Antibody Fv variants against a Bacillales sporulation protein

Target, possibly a single domain of the protein: MDRTLGYLREILSNYTDQYPAAQKIYLKIKDGQLRSEEELINELTGKEASFLNHILPQEIKHAKEASDTERVTQLSEVYELILM

Starting Fv: VH: EVQLQESGPSLVKPSQTLSLTCSVTGDSITPESWSWIRKFPGNKLEYMGYIFLNGDTYYHPSLKSRISITRDTSKNQYYLQLNSVTTEDTATYYCARGALLYWGQGTSVTVSS VL: DIVLTQSPATLSVTPGDSVSLSCRASQSENIFMHWYQQKSHESPRLLIKYDDILESGIPSRFSGSGSGTDFTLSINSVETEDFGMYFCQQRSPFYATFGGGTKLEIK

The predicted pose of the binder on its target:
Amino acid sequence: MDRTLGYLREILSNYTDQYPAAQKIYLKIKDGQLRSEEELINELTGKEASFLNHILPQEIKHAKEASDTERVTQLSEVYELILM
Amino acid sequence: EVQLQESGPSLVKPSQTLSLTCSVTGDSITPESWSWIRKFPGNKLEYMGYIFLNGDTYYHPSLKSRISITRDTSKNQYYLQLNSVTTEDTATYYCARGALLYWGQGTSVTVSS
Amino acid sequence: DIVLTQSPATLSVTPGDSVSLSCRASQSENIFMHWYQQKSHESPRLLIKYDDILESGIPSRFSGSGSGTDFTLSINSVETEDFGMYFCQQRSPFYATFGGGTKLEIK
């Protein structure tokens, strides 16, 4: 599994019980059929992208507070692809 | 390395349409979002809008009635069209790559009769 | 919309001085502050991303700090190559906004 997708799947697992969008994105990642975050982004619906836009800022800020620089890097890579 | 170059007319008459092209070249051109930004005389920057990876567009509310951002991915070109220009649209126009805005070189456009 | 207010509008300094440039956001939720430098006749260049992360290739005399609504770009020991315009920029969903800029000039 791509390292970036691994970090993304980990944070999504905290949301899958309450948010259908999180579950759908989680399932797209889980089989390892995607080779990159770019392939994931091409398969996201607008609602799924909007969901990631809502949660990623807080997850990145939490990683910064924990001094987890690798997690900051990997989650920021996803955020930069979906944000605009 | 990715290179960005804006091109188009340097002089446009009021009421006409301004059309600019952003040409993208380089070894690793990946799908990304692309923005247009302009810098007015006096150094004020305005984010005009962007085209997202999936082709959706988003525009500054003050420009929404007059702006169109499009692309031709087979040519790695991104386009700005601004209709019904006035002298207040005189600015340097930039295209920029990605969410963190890696800027092109800019092209000066004057709107004058 | 989020309004970014930069101050001062102009800052005149002698090379070697240490300076701080301010950017205040009208709202604090879910924003990151990015900082750009634009020298005369050049395009804007990213300096600091995500509030306080130095962009690759930018001298370590530049640093960012702040959270919530108050953000600062600091330059430790200004060099003559540093004068120009400095802009803060934030992202909200679907578009970005810029501050009005601070002009850093040599006294």
């Amino acid at each position: 599994m791509d390292r970036t997708l691994g970090y993304l799947r980990e944070i999504l697992s905290n949301y899958t019980d309450q948010y259908p969008a999180a579950q759908k994105i989680y399932l797209k990642i889980k089989d390892g059929q995607l080779r990159s975050e770019e392939e994931l982004i091409n398969e996201l619906t607008g609602k799924e992208a909007s969901f990631l836009n809502h949660i990623l800022p807080q997850e990145i800020k939490h990683a910064k507070e924990a001094s987890d620089t690798e997690r900051v890097t990997q989650l920021s890579e996803v955020y930069e692809l979906i944000l605009m | 390395e990715v290179q960005l170059q804006e091109s188009g007319p340097s002089l446009v008459k009021p009421s006409q349409t301004l059309s600019l092209t952003c040409s993208v070249t380089g070894d690793s051109i990946t799908p990304e979002s692309w923005s247009w930004i302009r810098k007015f005389p006096g150094n004020k920057l305005e984010y005009m809008g962007y085209i997202f990876l999936n082709g959706d567009t988003y525009y500054h509310p003050s420009l929404k009635s007059r702006i169109s951002i499009t692309r031709d991915t087979s040519k790695n070109q991104y386009y700005l069209q601004l209709n019904s220009v006035t002298t207040e649209d005189t600015a340097t126009y930039y295209c920029a790559r990605g969410a963190l805005l890696y800027w092109g070189q800019g092209t000066s456009v004057t709107v004058s009769s | 919309d989020i309004v970014l207010t930069q101050s001062p509008a102009t800052l005149s300094v002698t090379p070697g001085d240490s300076v701080s440039l301010s950017c205040r956001a009208s709202q604090s939720e879910n924003i990151f502050m990015h900082w750009y430098q634009q020298k005369s006749h050049e395009s804007p260049r990213l300096l600091i991303k995500y509030d306080d992360i130095l962009e690759s290739g930018i001298p370590s005399r530049f640093s960012g700090s702040g959270s919530g609504t108050d953000f600062t770009l600091s330059i430790n020991s200004v060099e003559t190559e540093d004068f120009g315009m400095y802009f803060c920029q934030q992202r909200s969903p679907f578009y970005a906004t810029f501050g009005g800029g601070t002009k850093l000039e040599i006294k």

The site lay on a helical surface of the target and ran into the last residues shown, L83 and M84. The light chain covered target P57, I60, K61, K64, S76 and Y79, the heavy chain reached target I41 and I82, and both met target E80 and the tail. Antibody residues are labelled heavy or light and numbered sequentially along each chain, not by an antibody scheme.

All structures and binding changes here came from computation, and none was measured at the bench. Each variant was compared with its parent, the best design up to that point.

Variant 1. Heavy S33Q/light N30G changed two marginal residues: the serine had grazed target M84, and the asparagine target P57 and Q58. The pair was predicted to weaken binding greatly. No reliable binding mode emerged, and such faint original contacts did not explain the size of the loss.

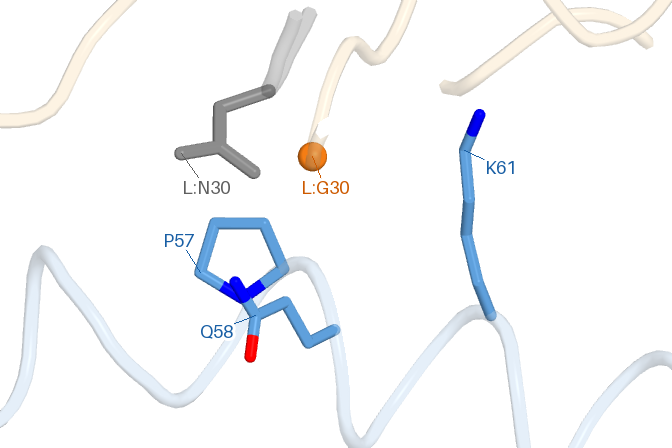
Light N30G near target P57, Q58 and K61, with the old side chain gray, the new one orange and target residues blue. Dashes in these pictures mark polar contacts in a single prediction; the text counts only contacts that most of the models share.

Variant 2. In light Y50K/R91H, the tyrosine had lain against target S76, Y79 and E80, hydrogen bonding to E80 and, through its backbone, to target K64. The arginine had rested on target L83. Predicted binding fell steeply, and the Fv could not be placed with confidence. Lysine might pair with a glutamate but lacks a broad aromatic face, a plausible cost that could not be separated from that of R91H.

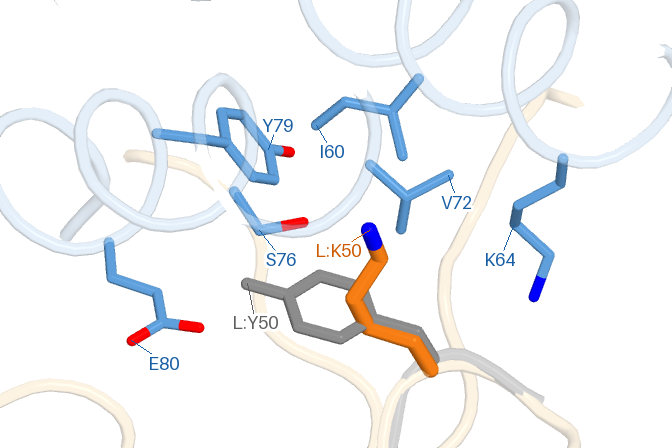
Light Y50K, laid onto the parent's pose, with target I60, K64, V72, S76, Y79 and E80.

Variant 3. Light D51H replaced an aspartate that only brushed target K64. This single substitution was predicted to weaken binding and left the pose uncertain. With target K61 and K64 nearby, the negative charge may have mattered more than the slight contact suggested.

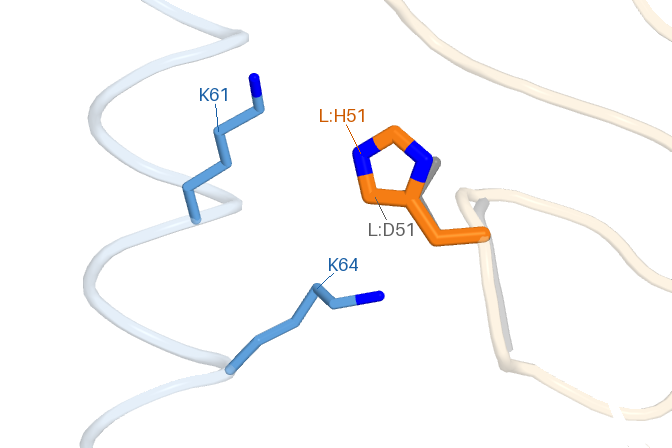
Light D51H, laid onto the parent's pose, beside target K61 and K64.

Variant 4. Heavy Y50R exchanged a tyrosine that lay against target M84 and hydrogen bonded to its backbone. Weaker binding was predicted. The complex was too uncertain to show the arginine's contacts; in these surroundings, it apparently could not stand in for the ring.

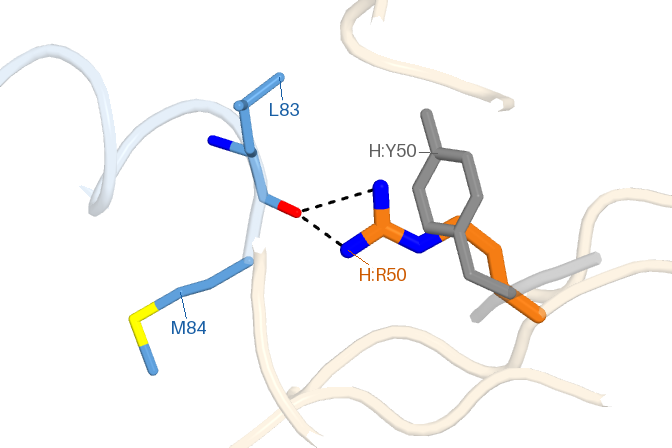
Heavy Y50R beside target L83 and M84.

Variant 5. Heavy L100R/light I31D put charges in place of a leucine touching target E80 and an isoleucine whose backbone hydrogen bonded to target K61. The variant was predicted to weaken binding, and no dependable pose was found. Each new charge was opposite to its target neighbour's, but that alone does not secure a salt bridge, which needs suitable geometry and must repay the cost of shedding water.

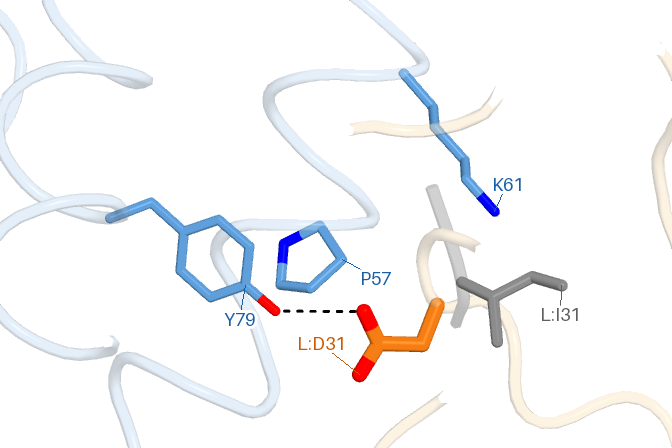
Light I31D with target P57, K61 and Y79.

Variant 6. Heavy A99M lengthened a small CDR-H3 residue that sat against target E80. On its own, it was predicted to weaken binding. No trustworthy arrangement resulted, perhaps because there was little room for a long side chain.

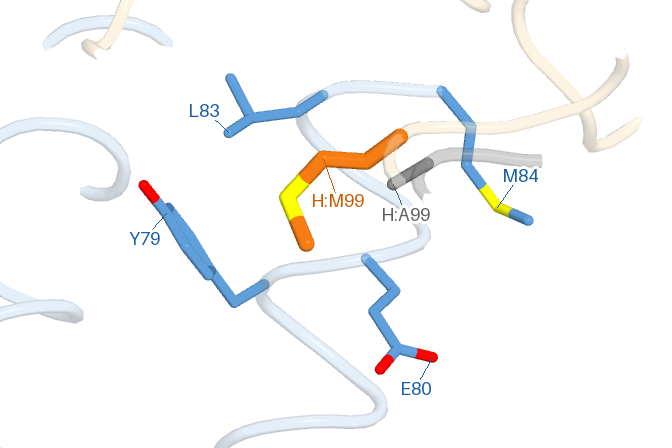
Heavy A99M near target Y79, E80, L83 and M84.

Variant 7. Heavy L100Y/light P93I altered the leucine against target E80 and a proline that skimmed target L83 and M84. The prediction was for much weaker binding, with the pose unresolved. A bulkier residue in CDR-H3 or a looser CDR-L3 backbone could have been responsible.

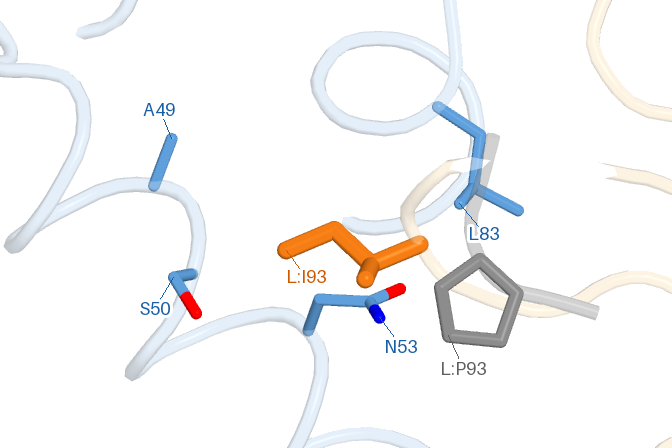
Light P93I with target A49, S50, N53 and L83.

Variant 8. Heavy A99Q/light D51I returned to the alanine against target E80 and the aspartate at the fringe of target K64. Together they were predicted to weaken binding markedly, and no firm pose was obtained. This fitted the single substitutions at both positions, suggesting again that heavy 99 should be small and light 51 acidic.

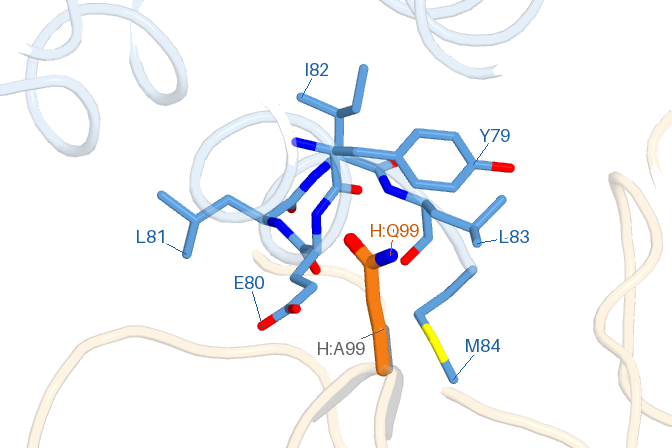
Heavy A99Q, laid onto the parent's pose, with target Y79 through M84.

Variant 9. Heavy L100Y/light F94L changed the leucine on target E80 along with a phenylalanine that shared a backbone-to-backbone hydrogen bond with target M84. A large drop in binding was predicted, again without a credible pose. Both variants carrying heavy Y100 had fared badly, which cast suspicion on it, though it was never tested alone.

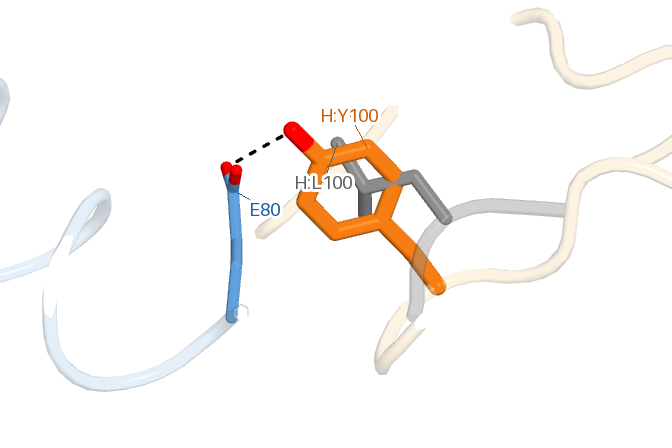
Heavy L100Y beside target E80.

Variant 10. Heavy F52H/light P93Y replaced the phenylalanine resting on target I82 and the proline that skimmed target L83 and M84. The pair was predicted to strengthen binding and became the parent. Heavy H52 lay against target M84 and hydrogen bonded to its backbone. Light Y93 spread across target A49, N53, I82 and L83, with its own backbone hydrogen bonding to N53. Histidine offered a polar ring to the exposed tail, while tyrosine covered surface beyond proline's reach; either or both may have helped.

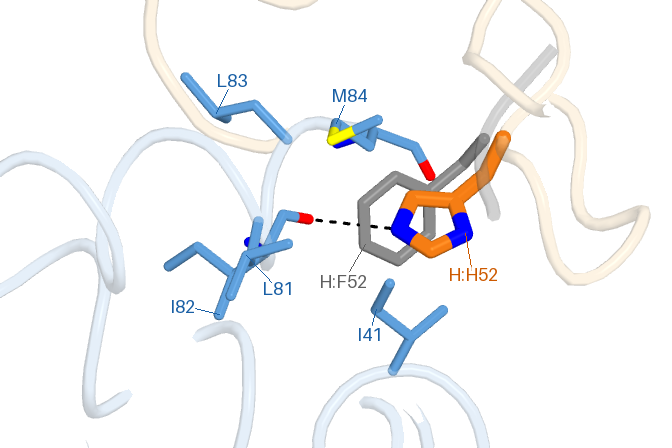
Heavy F52H with target I41, L81, I82, L83 and M84.

Variant 11. Light E29D/I53P shortened a glutamate with no consistent target contact and replaced an isoleucine lying against target K64. Binding was predicted to weaken sharply, and the pose became uncertain. Proline may have distorted CDR-L2, which also carried light Y50 and D52, but its effect was not isolated.

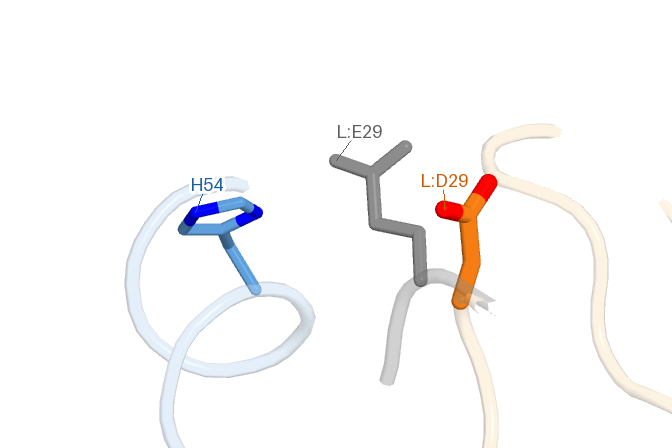
Light E29D, laid onto the parent's pose, near target H54.

Variant 12. Light I31L swapped in an isomer of the residue whose backbone hydrogen bonded to target K61. This was predicted to strengthen binding, and it was carried forward. The bond persisted, and elsewhere heavy D56 came into contact with target M84. The local contacts did not explain the gain, although moving the side chain's branch away from the backbone may have let CDR-L1 settle better.

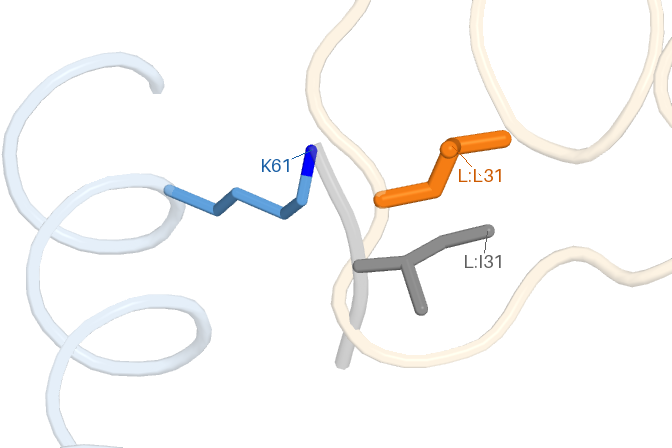
Light I31L beside target K61.

Variant 13. Heavy D56N/light F32V neutralised the aspartate touching target M84 and shrank a phenylalanine nestled among target P57, I60, K61 and Y79. Far weaker binding was predicted. Heavy N56 made no lasting contact, and light V32 reached only P57 and Y79. Target K61 also lost its hydrogen bond with light L31 and a salt bridge with light D51, while heavy Y50 lost its bond to M84. New contacts from heavy S33 and light I53 did not compensate. Valine probably underfilled the ring's place, though D56N may have contributed.

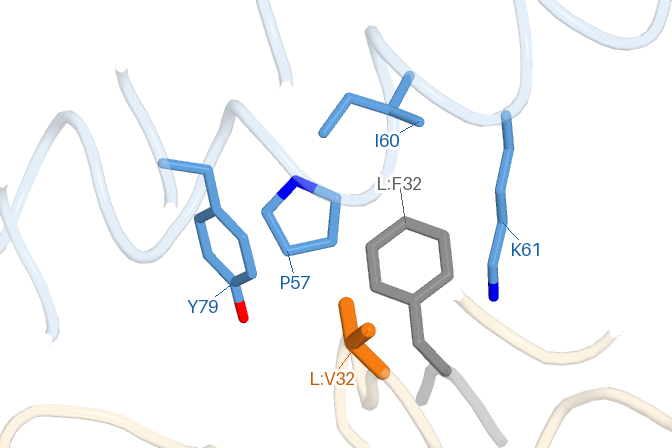
Light F32V among target P57, I60, K61 and Y79.

Variant 14. Heavy Y50R/light A96F changed the tyrosine that touched and hydrogen bonded to target M84, plus an alanine with no steady contact. The combination was predicted to strengthen binding greatly and became the new parent. Heavy R50 kept a hydrogen bond to the M84 backbone, and both it and light F96 pressed against target L83. Light R91 gained hydrogen bonds to target N53 and to the side chain and backbone of Y79. The heavy D56 contact, the light D51 salt bridge and the light F94 backbone bond were lost.

Closer enclosure of L83 was a likely source of the gain. Since heavy Y50R alone had weakened predicted binding in variant 4, its value may have depended on light F96 or the intervening substitutions, or F96 may have supplied the benefit by itself.

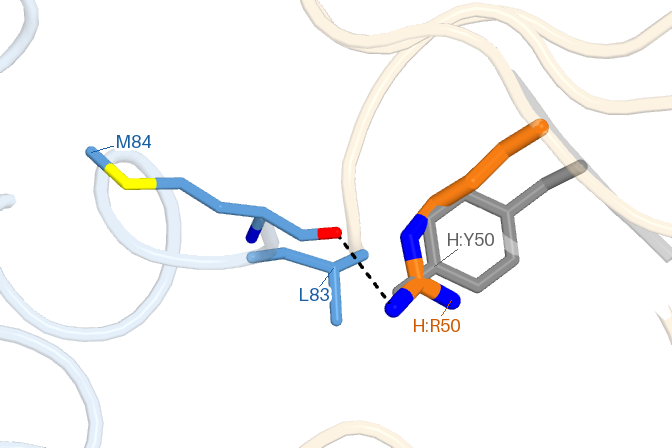
Heavy Y50R with target L83 and M84.

Variant 15. Heavy P31G/light L31V removed a proline resting on target I41 and shortened the leucine whose backbone bonded to target K61. These substitutions were predicted to weaken binding. Light V31 kept that bond, but heavy G31 only grazed target E38 and L81, and heavy H52 left I41 while picking up L83. Light N30 lost a hydrogen bond to the target H54 backbone, and light F94 left target S50. Uncovering the hydrophobic I41 was a plausible cost, as was restoring a branch near the backbone at light 31.

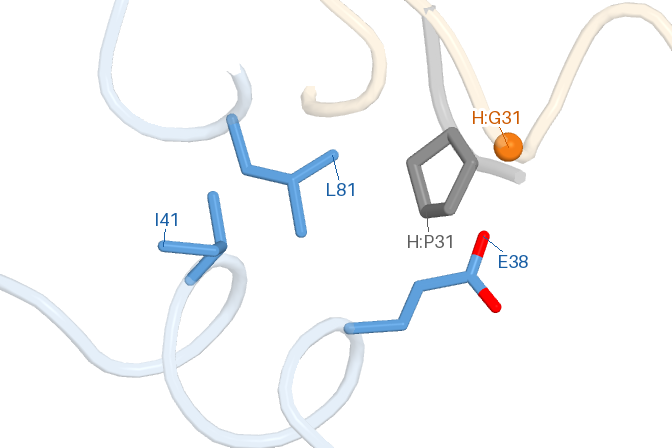
Heavy P31G near target E38, I41 and L81.

Variant 16. Heavy L100D/light D52N replaced the leucine against target E80 and an aspartate salt bridged to target K64. Predicted binding was much weaker. Heavy D100 brought a negative charge close to E80, and light N52 kept only a hydrogen bond to K64. Heavy R50 and A99 lost their packing against target L83, and heavy H52 left I41. Gains elsewhere, including a restored light D51 salt bridge to K61, were not enough. Charge repulsion and the loss of the K64 ion pair probably both counted against it.

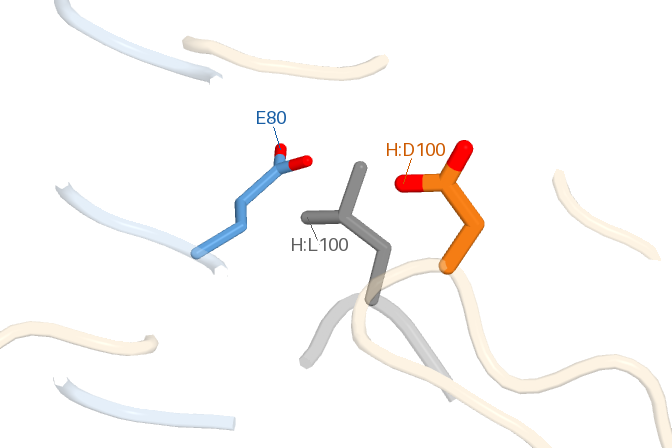
Heavy L100D beside target E80.

The best design was variant 14, carrying heavy Y50R/F52H and light I31L/P93Y/A96F. Its modelled interface was confident, and it was predicted to bind far more strongly than the starting Fv.

Final Fv: VH: EVQLQESGPSLVKPSQTLSLTCSVTGDSITPESWSWIRKFPGNKLEYMGRIHLNGDTYYHPSLKSRISITRDTSKNQYYLQLNSVTTEDTATYYCARGALLYWGQGTSVTVSS VL: DIVLTQSPATLSVTPGDSVSLSCRASQSENLFMHWYQQKSHESPRLLIKYDDILESGIPSRFSGSGSGTDFTLSINSVETEDFGMYFCQQRSYFYFTFGGGTKLEIK

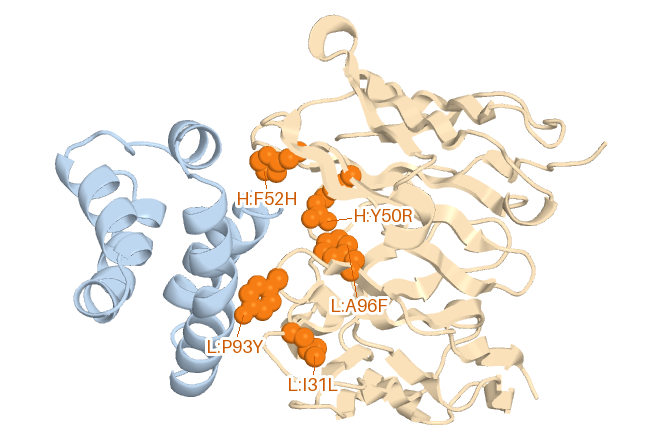
The final complex, with the target pale blue, the Fv pale orange and side chains that differ from the start as orange spheres.

At the target's tail, the predictions favored surrounding L83 with light F96, light R91, heavy R50 and heavy A99, while offering hydrogen bonds to exposed backbone: heavy R50 to M84 and heavy H52 to L81. Heavy P31 and H52 covered target I41. Along the helices, they favored aromatic rings: light F32 among target P57, I60, K61 and Y79, light Y50 over S76, Y79 and E80, and light Y93 against N53 and H54. Light R91 supplied hydrogen bonds to target N53 and Y79. Near the target lysines, the preference was for aspartates at light 51 and 52 and leucine at light 31, while beside target E80 it was for alanine at heavy 99 and leucine at heavy 100.

The predictions disfavored lengthening heavy 99 and removing the acid at light 51, each seen in a single substitution. Paired substitutions argued less directly against charged or aromatic residues at heavy 100, loss of the rings at light 32 and 50, glycine at heavy 31 and proline at light 53. Arginine at heavy 50 was favored only in the company of the other retained substitutions.